Substitutions in a nanobody designed against a polyketide synthase

The target is a polyketide synthase from Actinomycetes, or possibly one domain of it. The site is a mostly helical surface with adjoining loops, mixing charged side chains with small and aromatic ones.

Target sequence: MRYQALMVRRFDEADADAVAGVFADHDATGLPARLGVAQRTLFHYQGLYFHLVQSDVEFLPRLYDARNDALIQDIDAKLRGYLRPYRKNEPAMAQSQATSFYQWHA

Starting nanobody: EVQLVESGGGLVQAGESLRLSCAASGSISGADAMGWYRQPPGKQREGVAAIFSDGSTNYAESVKGRFAISKANAKNTVYLQMNSLRPEDTAVYYCKVALDGDIYWGQGTQVTVSS

Computed backbone of the complex, before any changes:
Amino acid sequence: MRYQALMVRRFDEADADAVAGVFADHDATGLPARLGVAQRTLFHYQGLYFHLVQSDVEFLPRLYDARNDALIQDIDAKLRGYLRPYRKNEPAMAQSQATSFYQWHA
Amino acid sequence: EVQLVESGGGLVQAGESLRLSCAASGSISGADAMGWYRQPPGKQREGVAAIFSDGSTNYAESVKGRFAISKANAKNTVYLQMNSLRPEDTAVYYCKVALDGDIYWGQGTQVTVSS
């Protein structure tokens, strides 16, 4: 897969199953596949939430273009019940994106 | 800033019902989500029920069909109706509200279910 996006947020680890359920419902709609998502993996560690999206196209620009889609607004609203910005007062979802600075392939 | 106070806990017999209330000190009509959590004796806190701004709900499998979450925005209150209670429902129950990017917790109310 040529592209990756990694998002980092804070959450309570007691909510891991609930957050997984929100994504499972969203992923079953078919919209993520239409936006080019090939794989989604959620990790948590010590109150941190990591969301890895792997795709064959640049995902985040396509997500931004779909920002007014009812399904995107629905999942964003539900995730606000569980996820908080990594830094207090972080204004946008794109601001939670980790910067890639090294890749290696075998 | 929002303060949350739970009430309605107590000692009941298996099969009985309780209704928990969570009173907020301010408006909850703009909350993204509200929920109930519980901490059984000697265990980690776990999610029980959530209600979202669109009115949709989510429940832990162990309580589906027995518990119901609701809200009364005019009263700034979240409720948990607990039916067909079992001894394994014994826990401290906590209310949570997600509002304007902040998370607020109540102090908890004890629910004890005897066999």

Numbering runs sequentially along each chain and follows no antibody scheme. The structures are computed, so every effect on binding is a prediction, never a measurement. Each step is compared with the parent sequence, meaning the best design so far.

The first step puts glutamate in place of Asp32, a CDR1 residue that lies against the target's Arg80 and forms a salt bridge with it. Predicted affinity is much lower, and no reliable binding pose emerges. Since the charge is unchanged, the extra methylene may spoil the geometry of the pair.

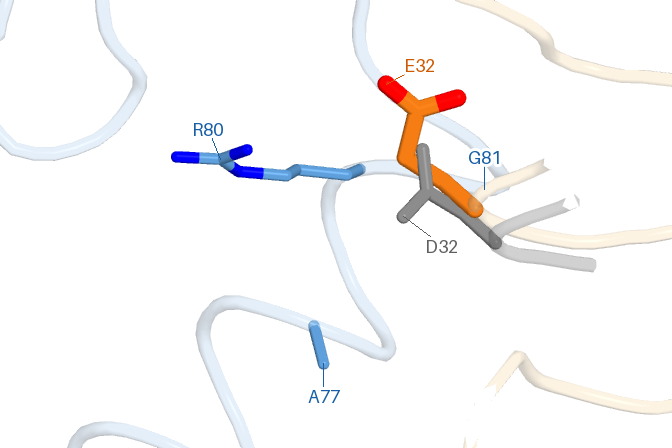
Glutamate in place of Asp32 near target Ala77, Arg80 and Gly81, with the old side chain gray, the new one orange and the target blue. Each close-up shows one of several predicted models, with close polar atoms joined by dashes; some don't hold up in repeat predictions, and the text doesn't count them.

Next comes glutamate in place of Ser56, which grazes the target's Lys78 from CDR2. This is expected to be a far weaker binder, with no dependable placement on the target. A nearby lysine might seem to invite an acid, but the spot may suit only a small side chain.

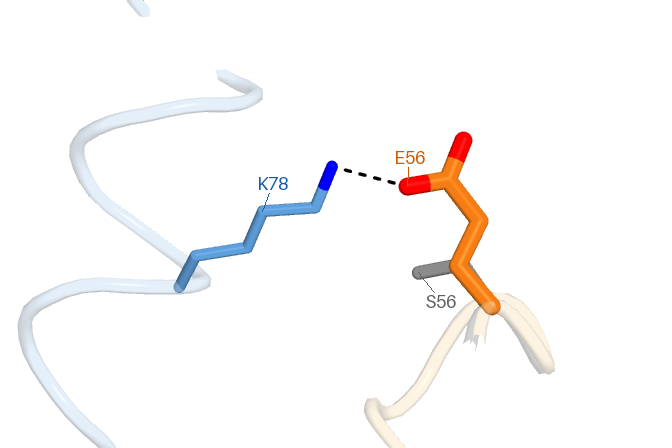
Glutamate in place of Ser56, beside target Lys78.

In CDR3, Ala98 rests on the target's Gly81. Arginine in its place is predicted to be very harmful, and the model cannot settle on a complex. Glycine lets a partner approach the backbone closely, probably leaving too little room for a long, charged side chain.

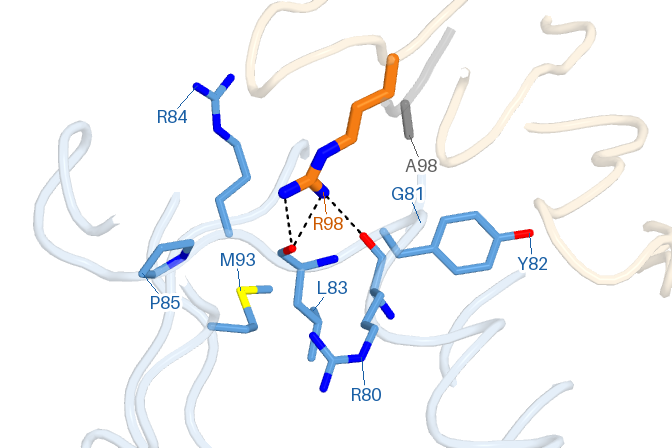
Arginine in place of Ala98, with target residues Arg80 to Pro85.

Tryptophan in place of Asp32 revisits the partner of the target's Arg80. The variant is much less likely to bind, by the model, and its position is uncertain. An indole can stack against arginine, but here it gives up the complementary charge and probably adds unwelcome bulk.

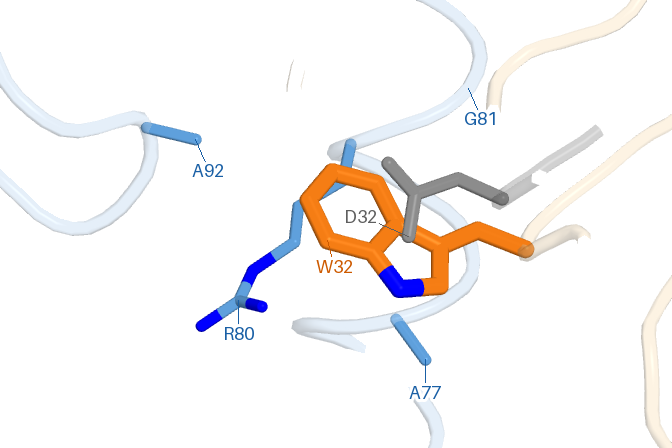
Tryptophan in place of Asp32, near target Ala77, Arg80 and Gly81.

The following step puts leucine in place of Ala33, a CDR1 residue sitting on the target's Gly81. Predicted affinity is higher, and this becomes the parent sequence. Leucine keeps that contact and reaches the target's Tyr82, while the binder's Lys96 gains a hydrogen bond to the Gly81 backbone. The larger nonpolar group seems to fill space that alanine leaves empty.

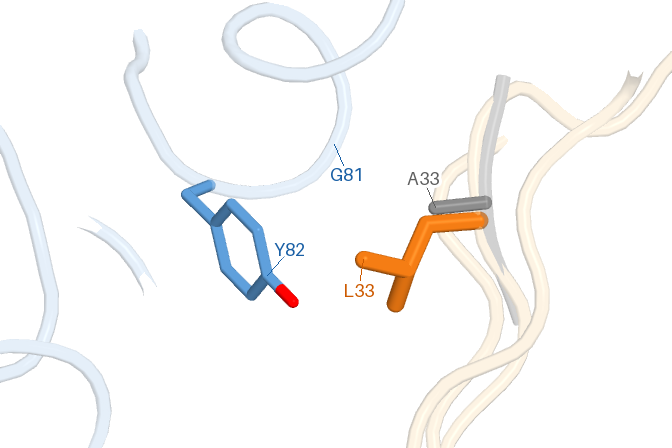
Leucine in place of Ala33, with target Gly81 and Tyr82.

Proline in place of Asp32 again alters the residue paired with the target's Arg80. It is expected to reduce affinity. Proline only brushes the target's Ala77 and Gly81, and both the salt bridge and the hydrogen bond from the binder's Lys96 to Gly81 disappear. Taken together, the variants here suggest that aspartate's charge and short length both matter.

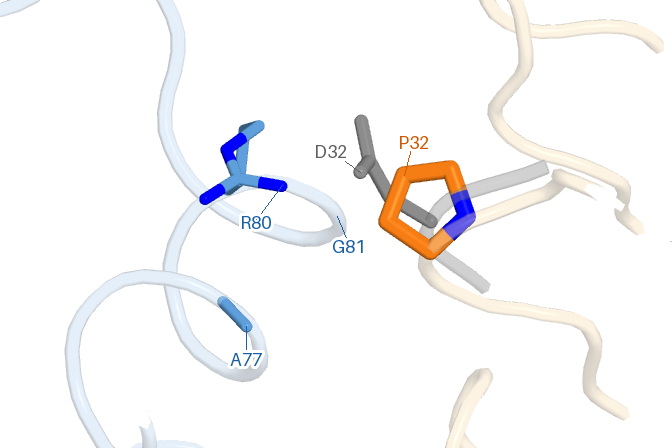
Proline in place of Asp32, near target Ala77, Arg80 and Gly81.

Ile103, in CDR3, leans on the target's Arg84. Phenylalanine in its place is predicted to be harmless but no real help, so isoleucine stays. The ring touches the target's Gly81 and Tyr82 as well as Arg84, but the nanobody sits differently, which may offset the added packing.

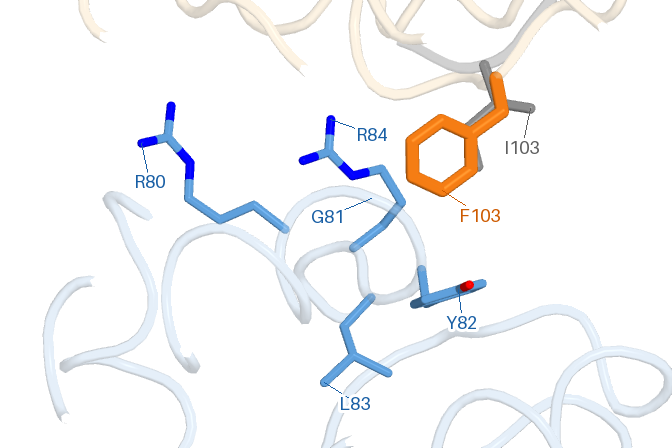
Phenylalanine in place of Ile103, with target residues Arg80 to Arg84.

One step combines isoleucine in place of Leu33, isoleucine in place of Ser56 and leucine in place of Asp102 in CDR3. Leu33 covers the target's Gly81 and Tyr82, while the other two just reach Lys78 and Lys88, respectively. Predicted affinity is far lower, with no trustworthy pose. Branching near the backbone could fit poorly at 33 or 56, but no single substitution can be blamed.

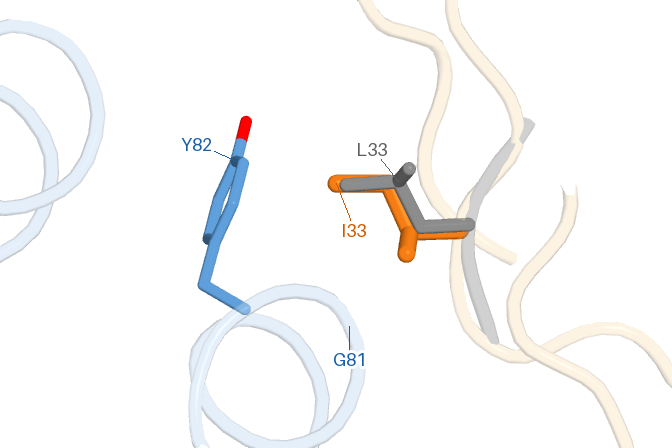
Isoleucine in place of Leu33 near target Gly81 and Tyr82, with the variant laid onto the earlier pose.

Within CDR3, valine goes in place of Gly101, asparagine in place of Asp102 and leucine in place of Ile103. Gly101 and Asp102 skim the target's Arg84 and Lys88, respectively, and Ile103 rests on Arg84. The combination is expected to reduce affinity sharply. The nanobody shifts, with Val101 against Lys88, Asn102 grazing Arg84 and Leu103 still on it. Arg84 also gains a salt bridge from the binder's Asp32 and a backbone hydrogen bond with its Asp100. These contacts do not explain the loss, though replacing a flexible glycine may strain the loop.

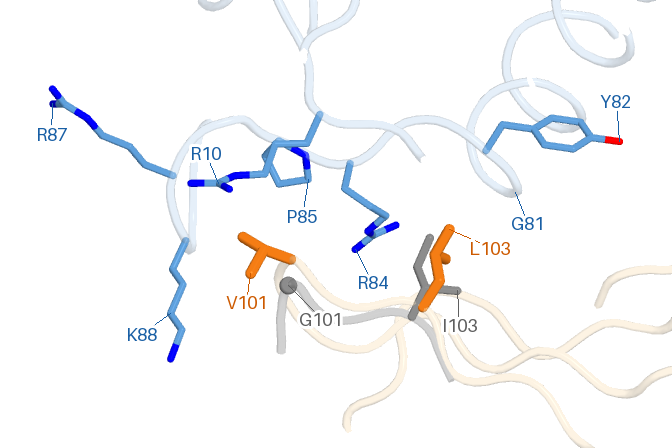
Valine in place of Gly101 and leucine in place of Ile103 near target Arg84 and Lys88, with the old binder laid onto the new pose.

Phenylalanine in place of Leu33 changes the side chain covering the target's Gly81 and Tyr82. The model finds this variant much less likely to bind and gives it no convincing pose. A rigid, flat ring may fit this space less well than leucine does.

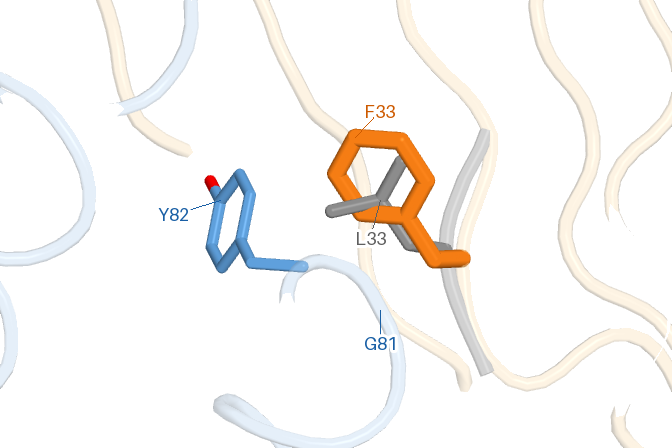
Phenylalanine in place of Leu33, with target Gly81 and Tyr82.

Over in CDR2, arginine goes in place of Asn58, which makes only glancing contact with the target's Ala18. The result is expected to be a stronger binder and is carried forward. Arginine lies across the target's Gly21 and forms a salt bridge with Asp25, apparently having both the reach and the charge that asparagine lacks.

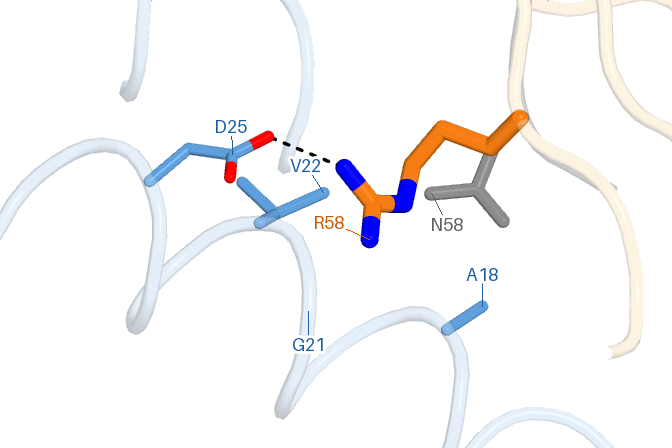
Arginine in place of Asn58, with target Ala18, Gly21, Val22 and Asp25.

Threonine in place of Arg58 then alters that same contact with the target's Gly21 and Asp25. Predicted affinity is much lower. Threonine loses both partners and only grazes the target's Tyr82, supporting the idea that this position benefits from a long, positive side chain.

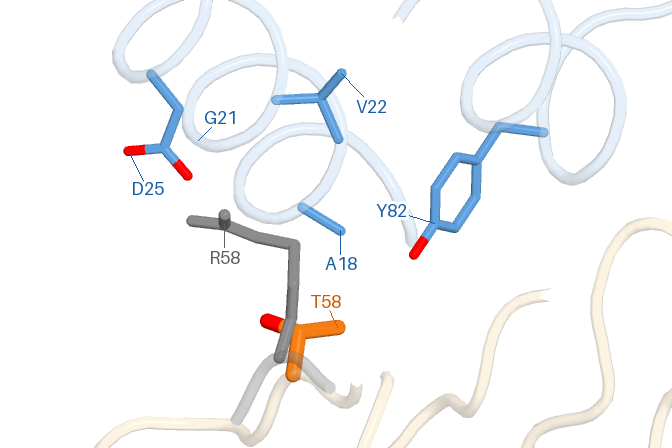
Threonine in place of Arg58, near target Gly21, Asp25 and Tyr82.

Ser56, lightly touching the target's Lys78, is next exchanged for tyrosine. This is predicted to be very harmful. The ring does settle against Lys78, and the binder's Tyr37 picks up the target's Ala14, so the contacts offer no explanation. Still, every variant with something larger than serine here has fared badly.

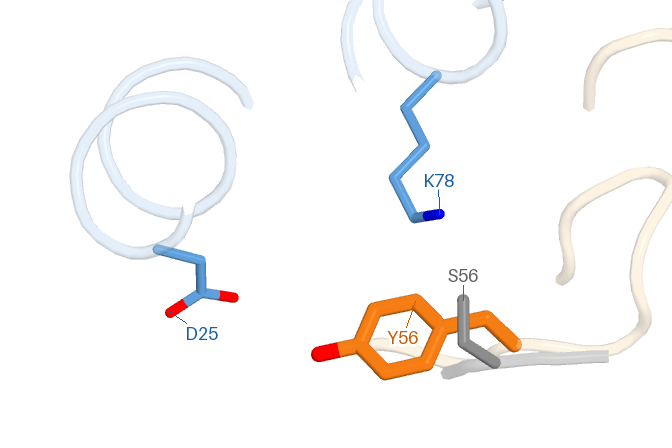
Tyrosine in place of Ser56, with target Asp25 and Lys78.

With tyrosine in place of Leu33, the position over the target's Gly81 and Tyr82 changes again. The design is expected to be a weaker binder. Tyrosine keeps both contacts, but the binder's Ala98 loses touch with Gly81, suggesting that the ring holds CDR3 away. Why it costs less than phenylalanine is unclear.

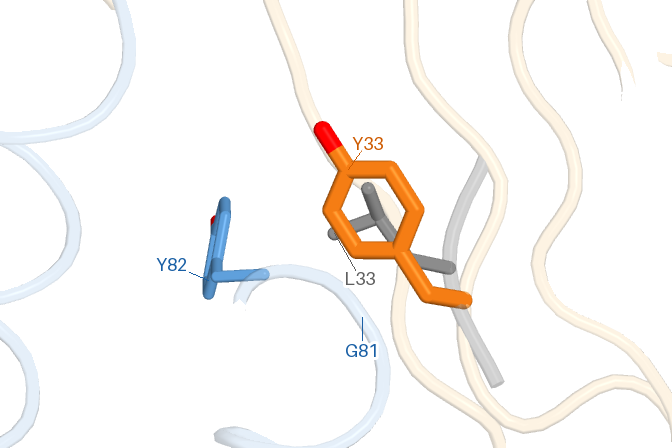
Tyrosine in place of Leu33, with target Gly81 and Tyr82.

Another step puts tyrosine in place of Phe52, tryptophan in place of Lys96 and phenylalanine in place of Ile103. Phe52, in CDR2, packs against the target's Lys78 and Tyr82. Lys96, in CDR3, pairs with Asp15 and hydrogen bonds to the Gly81 backbone, and Ile103 meets Arg84. Predicted affinity is far lower, and no reliable complex forms. Tryptophan cannot replace lysine's salt bridge, which makes it a plausible cause, though it is not tested alone.

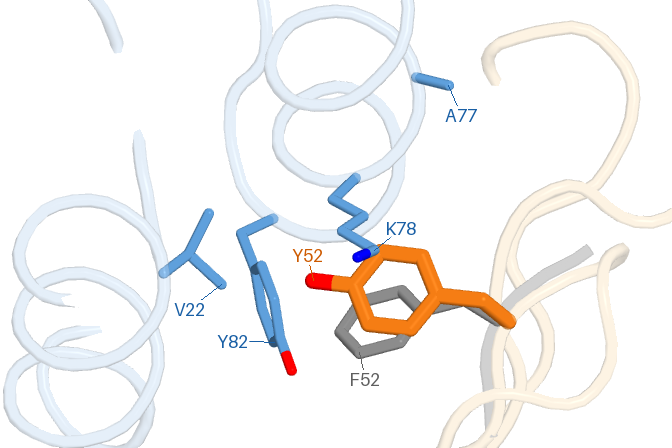
Tyrosine in place of Phe52 near target Lys78 and Tyr82, with the variant laid onto the earlier pose.

A related combination has tyrosine in place of Phe52, glycine in place of Ser53 and phenylalanine in place of Ile103. Phe52 rests on the target's Lys78 and Tyr82, Ile103 on Arg84, and Ser53 has no steady partner. This is expected to enhance affinity, and all three enter the parent sequence. Tyr52 keeps its packing and adds a hydrogen bond to Tyr82, Phe103 spans Gly81, Tyr82 and Arg84, and Gly53 makes no lasting contact. The hydroxyl, the broader packing and a more flexible CDR2 could each contribute. The result also adds to the suspicion on tryptophan at 96.

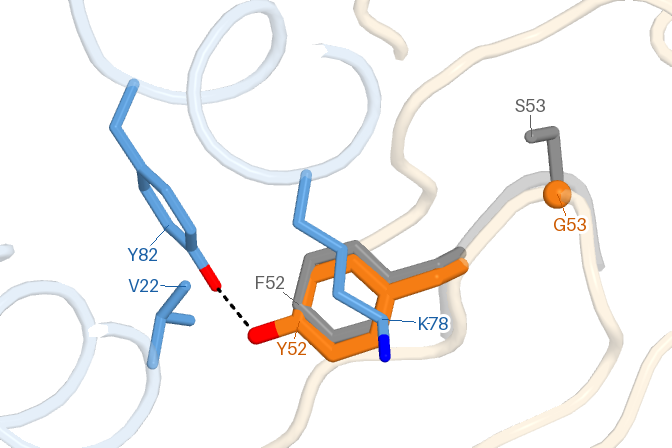
Tyrosine in place of Phe52 and glycine in place of Ser53, near target Val22, Lys78 and Tyr82.

Then alanine goes in place of Met34, glutamate in place of Asp102 and histidine in place of Phe103. Met34, in CDR1, has no steady target contact, Asp102 now grazes the target's Arg84, and Phe103 covers Gly81, Tyr82 and Arg84. Predicted affinity is about the same, so the parent sequence stands. Neither Ala34 nor Glu102 holds a contact. His103 keeps Tyr82 and Arg84 and hydrogen bonds to the target's Arg80 backbone, perhaps making up for leaving Gly81.

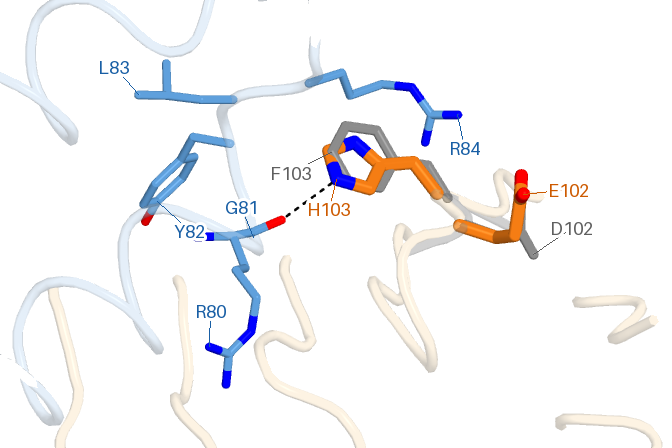
Histidine in place of Phe103 and glutamate in place of Asp102, near target residues Arg80 to Arg84.

The best design carries Leu33, Tyr52, Gly53, Arg58 and Phe103. It is expected to be a much stronger binder than the starting nanobody, and its interface is modelled with confidence.

Final nanobody: EVQLVESGGGLVQAGESLRLSCAASGSISGADLMGWYRQPPGKQREGVAAIYGDGSTRYAESVKGRFAISKANAKNTVYLQMNSLRPEDTAVYYCKVALDGDFYWGQGTQVTVSS

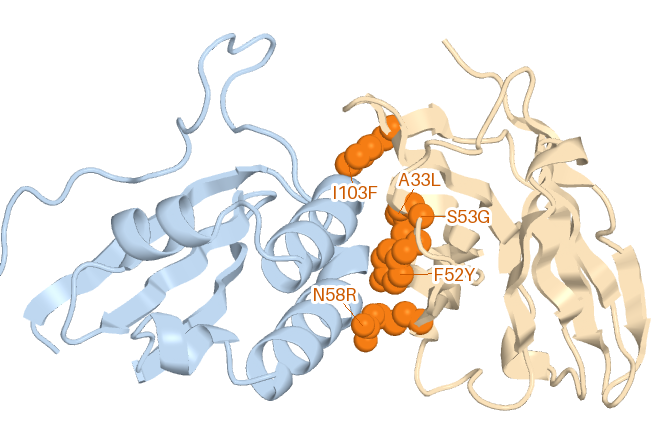
The final complex, with the target pale blue, the binder pale orange and the side chains that differ from the start as orange spheres.

The predictions favor close packing around the target's Gly81 and Tyr82, surrounded by matched charges. On the binder, that means leucine at 33, a small alanine at 98, and rings at 52 and 103, although Tyr52 and Phe103 help only as part of a combination with Gly53. The favored charge pairs are the binder's Asp32 with Arg80, its Arg58 with Asp25, and its Lys96 with Asp15. Also present, but never varied, are framework Tyr37 on the target's Asp15, framework Arg45 paired with Asp12, and Asp54, which pairs with Lys78 despite lying near the like-charged Asp74.

The predictions argue against replacing Asp32, even with glutamate, putting aromatic rings at 33, enlarging Ser56, shortening Arg58 or placing arginine at 98. Less directly, they discourage removing Lys96 or reworking positions 101 to 103 together. Extra contacts alone are a poor guide here, since several variants gain them without any rise in predicted affinity.